# Shaping a minibinder against THEM4

The target is THEM4, an acyl-coenzyme A thioesterase from Gammaproteobacteria. Its binding site combines an exposed strand, the end of a helix and several nearby loops.

Target sequence: MLDSSANRCFVCGPGNDRGLGIPFRLDDDVCRAEFTPTESYAGYDGVVHGGILFCLLDDVMANWLYLQGKRCFTARAEVRYRQPLPVGTPVRMEGRLLRRKGRVAVIEGKVFRQDNDDVVVEATGSFMLDR

The starting binder, 86 residues long: GRFSLPRVPFERPPLPITAFTVVDNRLEIEYPNGGILTKRFKSPREAVEFVRSIIEDHGRYADPEQQADVEEMIRVVDEALARAEQ

Here is the predicted structure of the unmutated complex.
């Protein structure tokens, strides 16, 4: 239970054969990834489910910490959906630290359409570090 | 230089990183699913110490069967630290 490997993470876990398999990277203190949602991730026909978009946000924010060796859990997130995303539209995502005090990190996440750089969805998350 | 970390047997969960490279003050870390971290440090020693901290942090969650793998990773990193001091 407390042995919290990310190996089976739905979004980025390399050991989850039902997951999205997204490789995240951290460069110049920005966590990044790319993804193209297929029809399997639709809510209404042709439109990506808002919950999938939040999974992308939560993981790009959490991986800002995880890729630096820090284990955490999402304590709170505020999400703003800016526009619907058609299925098949490539996106890129970014996670950036806004502030850290003690065991709480506040991280900003954004998902952009690659074709025009419009923000599809964005969030601010508060993450509790285990130390 | 480039340092490859020990491969975990396929029956166990992969550890969080698979290799790292330090050239001058720039660190690059490779992750099991192809992800990359790039970060600049004040010295090669600080870069390798950062890698060591990542392995130690994740190693705290390793089960007893994985402890030998974590220990081997630390040996590779400590070898790199010794080289960085020369």
């Amino acid at each position: 239970m407390l042995d919290s490997s990310a190996n089976r993470c739905f979004v980025c876990g390399p050991g989850n054969d039902r997951g999205l398999g997204i490789p995240f990277r951290l460069d110049d203190d920005v966590c990044r990834a790319e993804f193209t949602p297929t029809e399997s991730y639709a809510g209404y026909d042709g439109v990506v489910h808002g919950g999938i978009l939040f999974c992308l946000l939560d993981d790009v924010m959490a991986n800002w910490l995880y890729l630096q060796g820090k284990r955490c859990f999402t304590a709170r997130a505020e999400v703003r959906y800016r526009q619907p995303l058609p299925v098949g539209t490539p996106v890129r995502m970014e996670g950036r630290l806004l502030r850290r005090k003690g065991r709480v990190a506040v991280i900003e996440g954004k998902v952009f359409r690659q074709d025009n750089d419009d923000v599809v969805v964005e969030a601010t998350g508060s993450f509790m570090l285990d130390r | 230089g480039r340092f490859s970390l020990p491969r975990v047997p396929f029956e166990r969960p992969p550890l969080p990183i698979t290799a790292f490279t330090v050239v001058d003050n720039r660190l690059e870390i490779e992750y099991p699913n192809g992800g990359i971290l790039t970060k600049r440090f004040k010295s090669p020693r600080e870069a390798v110490e950062f890698v060591r901290s990542i392995i130690e942090d994740h190693g705290r969650y390793a089960d007893p069967e994985q402890q030998a793998d974590v220990e081997e990773m630390i040996r590779v990193v400590d070898e790199a630290l010794a080289r960085a001091e020369q």

All structures and binding effects described here come from computation, and none is an experimental result. Each round tests a variant of the current lead, the best design so far.

## The helix flank and the paired strands

Q: Round 1 makes R60V in the binder's first helix. What follows?

A: Predicted affinity is about the same, so the start remains the current lead. Valine keeps the contact with target R131 while removing a like charge beside it, which suggests that this repulsion costs little.

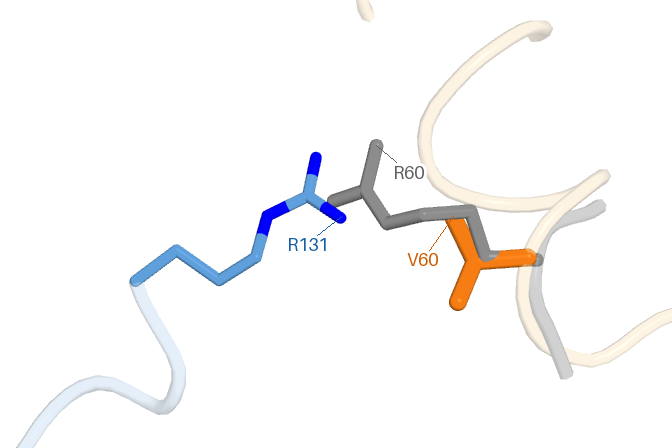
R60V beside target R131, with the old side chain gray, the new one orange and target residues blue. Here and below, any dashes link polar atoms that lie close in one sampled model; the text goes by what most predictions agree on, which may be fewer bonds.

Q: What does T38S, in the binder's third strand, do in round 2?

A: It brings a large predicted gain and becomes the current lead. Threonine's backbone hydrogen-bonds with target L26; serine's also pairs with target D28, and binder I36 now rests against target R25. Losing the methyl group may let the strands settle together.

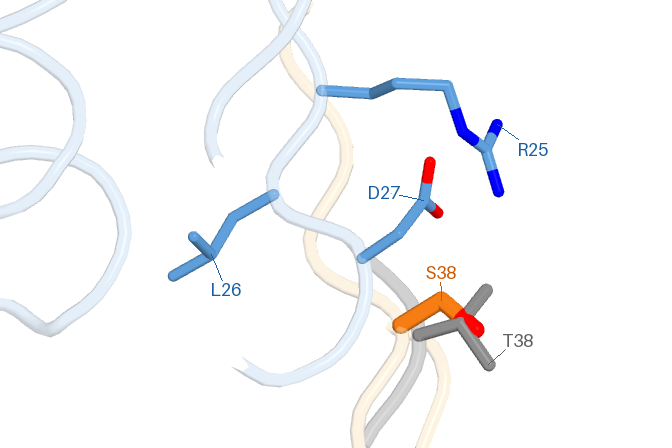
T38S with target R25, L26 and D27.

Q: How does G35I/R40Y, on the same strand, fare in round 3?

A: The modelled interaction gets much weaker. Isoleucine reaches target P23, but binder I36 loses its backbone bond to target F24 and its contact with target R25. Tyrosine gives up arginine's backbone bond to target D28. Either change could be responsible.

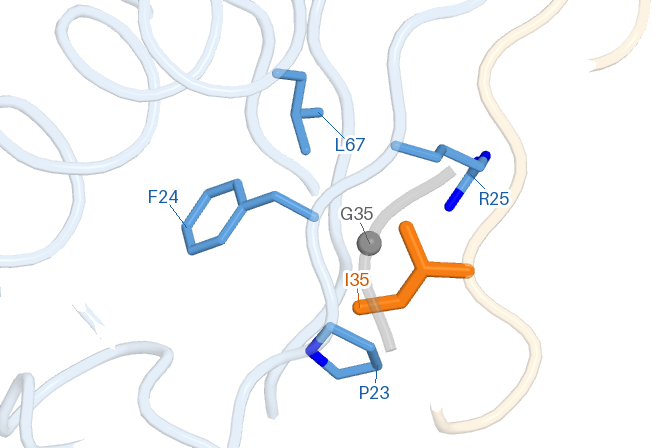
G35I with target P23, F24, R25 and L67.

## Around the central contacts

Q: Round 4 spreads Y31V/I36E/H58T over the second strand, third strand and first helix. What happens?

A: This variant is expected to be a far weaker binder. In the current lead, Y31 and H58 hydrogen-bond to the backbone of target L67 and Y66 respectively, while I36 pairs with the target strand. The variant cannot be placed reliably, so its contacts are unknown.

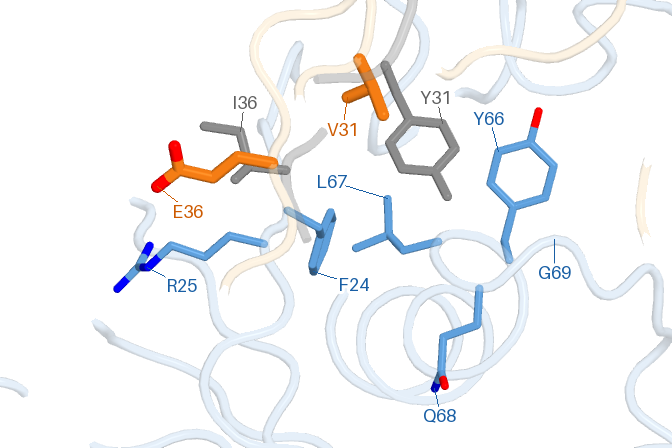
I36E and Y31V with target F24, R25 and Y66 through G69.

Q: What comes of round 5's N33Q/R40P/Q66S, in a loop, the third strand and the second helix?

A: Predicted affinity is much lower. Glutamine adds a hydrogen bond to target P14, but binder position 40 loses its backbone bond to target D28, and binder H58 its bond to target Y66. Binder position 66 makes no lasting contact either way. Proline suits strands poorly and is a plausible, untested cause.

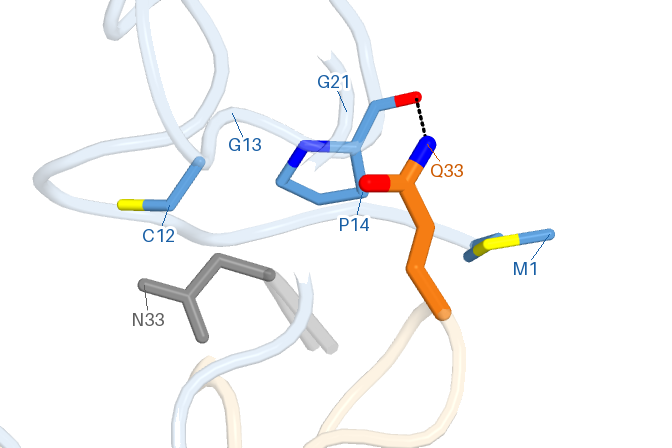
N33Q near target C12, G13 and P14, with the old binder overlaid on the new pose.

Q: Round 6 tries G35L alone in the third strand. What is the effect?

A: A large predicted loss. Glycine only grazes target F24 and L67, yet leucine finds no stable contact and the binder shifts. Binder I36 loses its hold on target F24 and R25, as in round 3. Bulk here probably obstructs strand pairing.

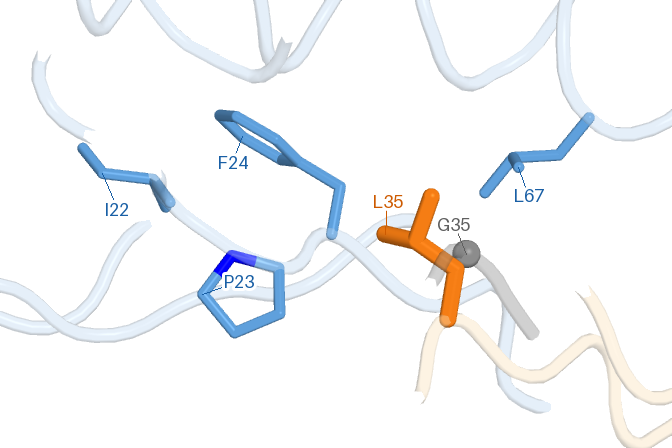
G35L with target I22, P23, F24 and L67.

Q: And R40E, further along that strand, in round 7?

A: The modelled interaction gets weaker. The backbone bond to target D28 survives, so charge is the likely reason: a negative side chain replaces a positive one near that aspartate.

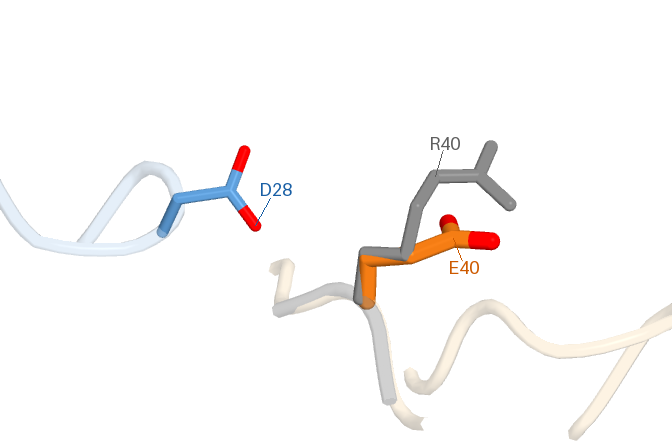
R40E beside target D28.

## The outer loops and the end of the target helix

Q: Round 8 changes two binder loops with P14G/D63S. How does it compare?

A: The predicted effect is positive, and both changes carry forward. Position 14 has no steady contact before or after in this comparison, and serine drops aspartate's contact with target M1. Binder D57 and H58 also lose interactions, so the contacts do not explain the result.

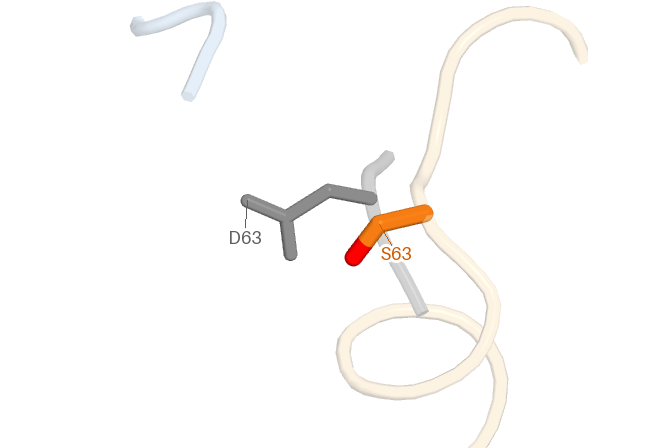
D63S, with the old binder overlaid on the new pose and no target residue near enough to draw.

Q: What about round 9's P16I/I54V/D57Q, in a loop and the first helix?

A: Predicted affinity is higher, making this the current lead. Glutamine lies against target G69 and K70 and hydrogen-bonds to the latter, replacing aspartate's backbone bond to target R131. Valine keeps the contacts with target Q68 and G69, while binder I16 has no steady partner. Binder H58 gains bonds to target Y66 and R71, and binder N33 to target C12. Glutamine may contribute, but it is not tested alone.

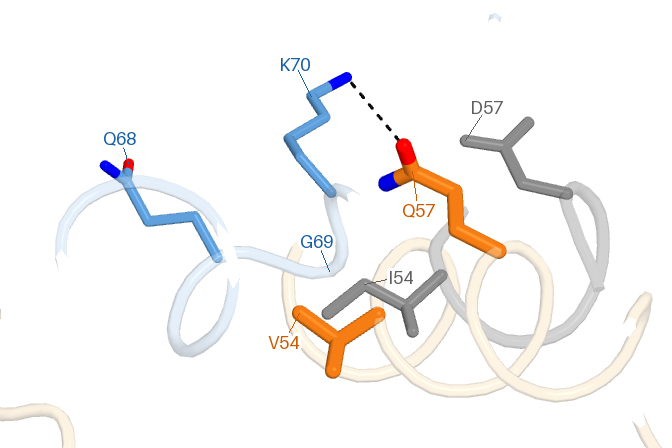
D57Q and I54V with target Q68, G69 and K70.

Q: Round 10 places Y31F/P32E/Y61K in the second strand, the following loop and the first helix. What results?

A: The predicted effect is strongly negative. Phenylalanine still touches target L67 but lacks the hydroxyl that bonds to its backbone. Lysine loses tyrosine's contacts with target R71 and D130, and the binder shifts. Glutamate's contacts with target L2 and D3 apparently cannot compensate.

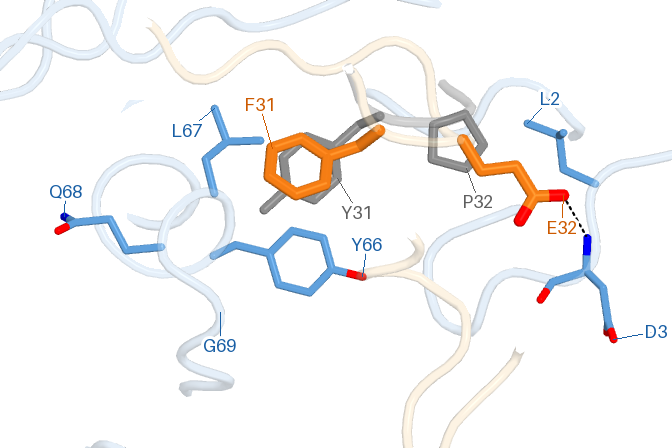
Y31F and P32E with target L2, D3, Y66 and L67.

Q: How does round 11 turn out, with L15F/E28L in a loop and the second strand?

A: It gives a predicted loss. Phenylalanine does not keep leucine's contact with target D3, and E28L removes a salt bridge to target R25. Either could matter.

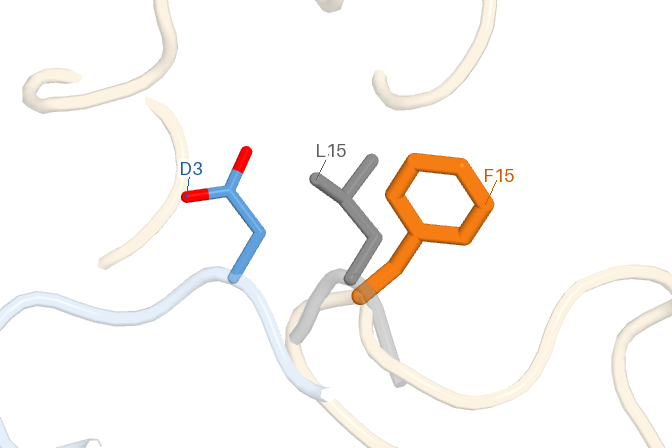
L15F beside target D3.

Q: What does H58A/Y61R do to the first helix in round 12?

A: The modelled interaction gets far weaker. Alanine cannot make histidine's hydrogen bonds to target Y66 and R71. Arginine loses tyrosine's bond to target D130 and brings a positive charge against target R71. Both changes plausibly hurt.

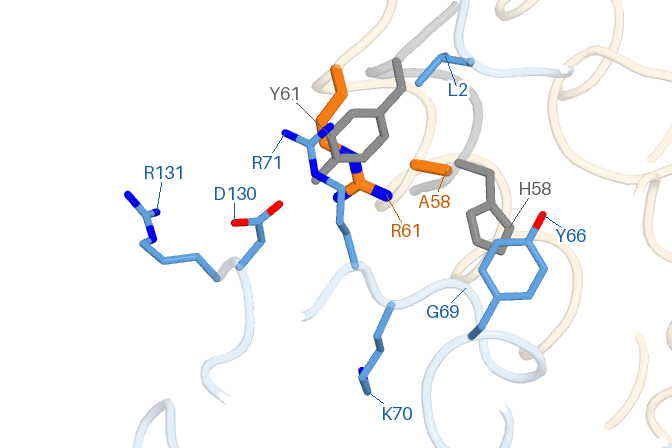
Y61R and H58A with target Y66, G69, R71 and D130.

## Across the binder's sheet and helix

Q: Round 13 combines S38T/Q57R, in the third strand and first helix. Which way does it go?

A: Predicted affinity is lower. Arginine loses glutamine's contacts with target K70, perhaps through charge repulsion. Threonine keeps the backbone bond to target D28 this time, so that bond does not require serine. Binder I36 does lose its contact with target R25, mirroring round 2.

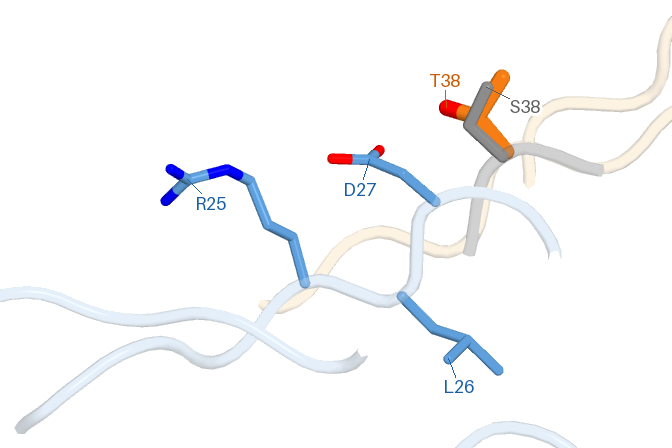
S38T with target R25, L26 and D27.

Q: What follows from G34Q/H58N, in the same strand and helix, in round 14?

A: The variant is expected to be a much weaker binder. Asparagine hydrogen-bonds to target G69 and R71 but lacks histidine's close packing and its bond to target Y66. Glutamine merely brushes the area around target P23. Hydrogen bonds alone may not replace the ring, though losing glycine could also matter.

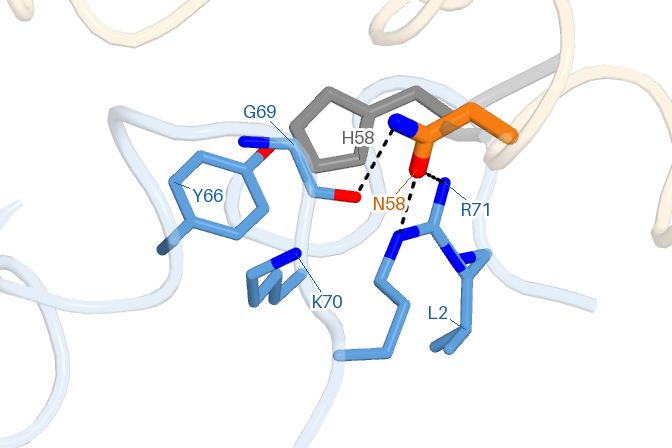
H58N with target Y66, G69, K70 and R71.

Q: Round 15 makes Y31N alone in the second strand. What is the outcome?

A: The predicted loss is large. Tyrosine lies against target Y66 and L67 and bonds to the latter's backbone, whereas asparagine holds no lasting contact. Binder N33, I36 and V54 lose interactions too, suggesting that the tyrosine steadies the wider interface.

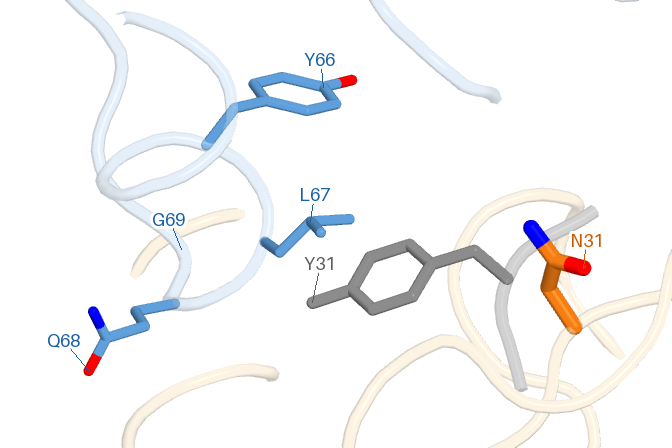
Y31N with target Y66 through G69.

Q: How does L15Y/N33E/R60E, in two loops and the first helix, fare in round 16?

A: The predicted effect is negative. Binder E60 forms a salt bridge with target R131, and binder E33 bonds to target S4 and Y66. However, asparagine's bond to target C12 and leucine's contact with target D3 disappear. These mixed contacts do not clearly explain the result.

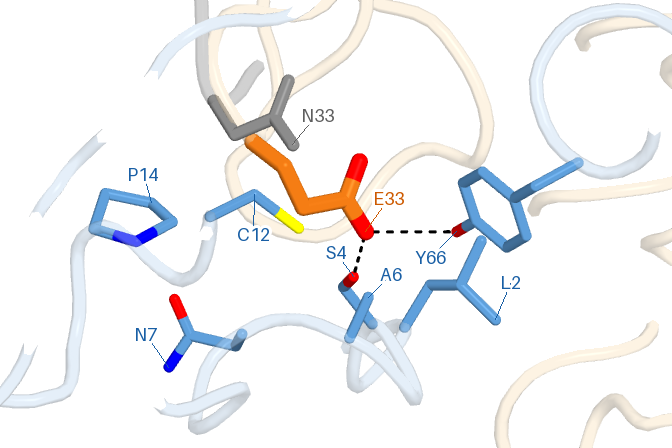
N33E with target S4, A6, C12, P14 and Y66.

## The whole interface

The best design is the round 9 variant, carrying P14G/P16I/T38S/I54V/D57Q/D63S. It is expected to be a far stronger binder than the start, and its interface is modelled with confidence.

Its sequence: GRFSLPRVPFERPGLIITAFTVVDNRLEIEYPNGGILSKRFKSPREAVEFVRSVIEQHGRYASPEQQADVEEMIRVVDEALARAEQ

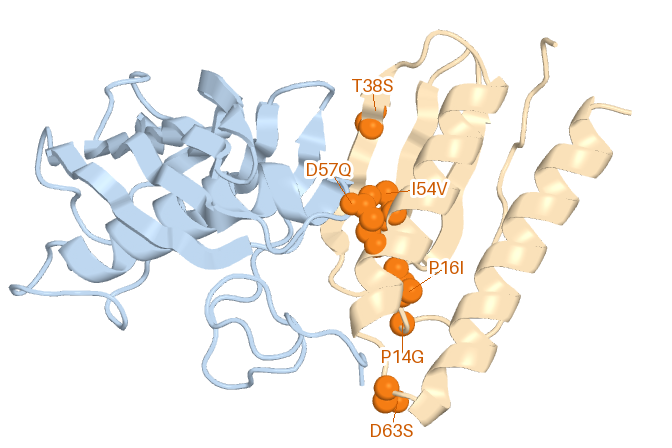
The final complex, with the target pale blue, the binder pale orange and side chains that differ from the start as orange spheres.

The predictions favor a binder strand whose I36 and S38 pair with the backbone of target F24, L26 and D28. Single changes support glycine at binder position 35, serine over threonine at 38 and arginine over glutamate at 40.

At the end of the target helix, they favor rings that both pack and hydrogen-bond: binder Y31 most clearly, and H58 and Y61 on the evidence of combined changes. Binder F50 and V54 supply nonpolar contact with target Q68, while neutral, polar Q57 appears to suit target K70.

They argue against bulk at binder position 35, a short side chain at 31 and, less certainly, positive charges facing target K70 and R71. Removing the like charge beside target R131 offers no predicted benefit by itself.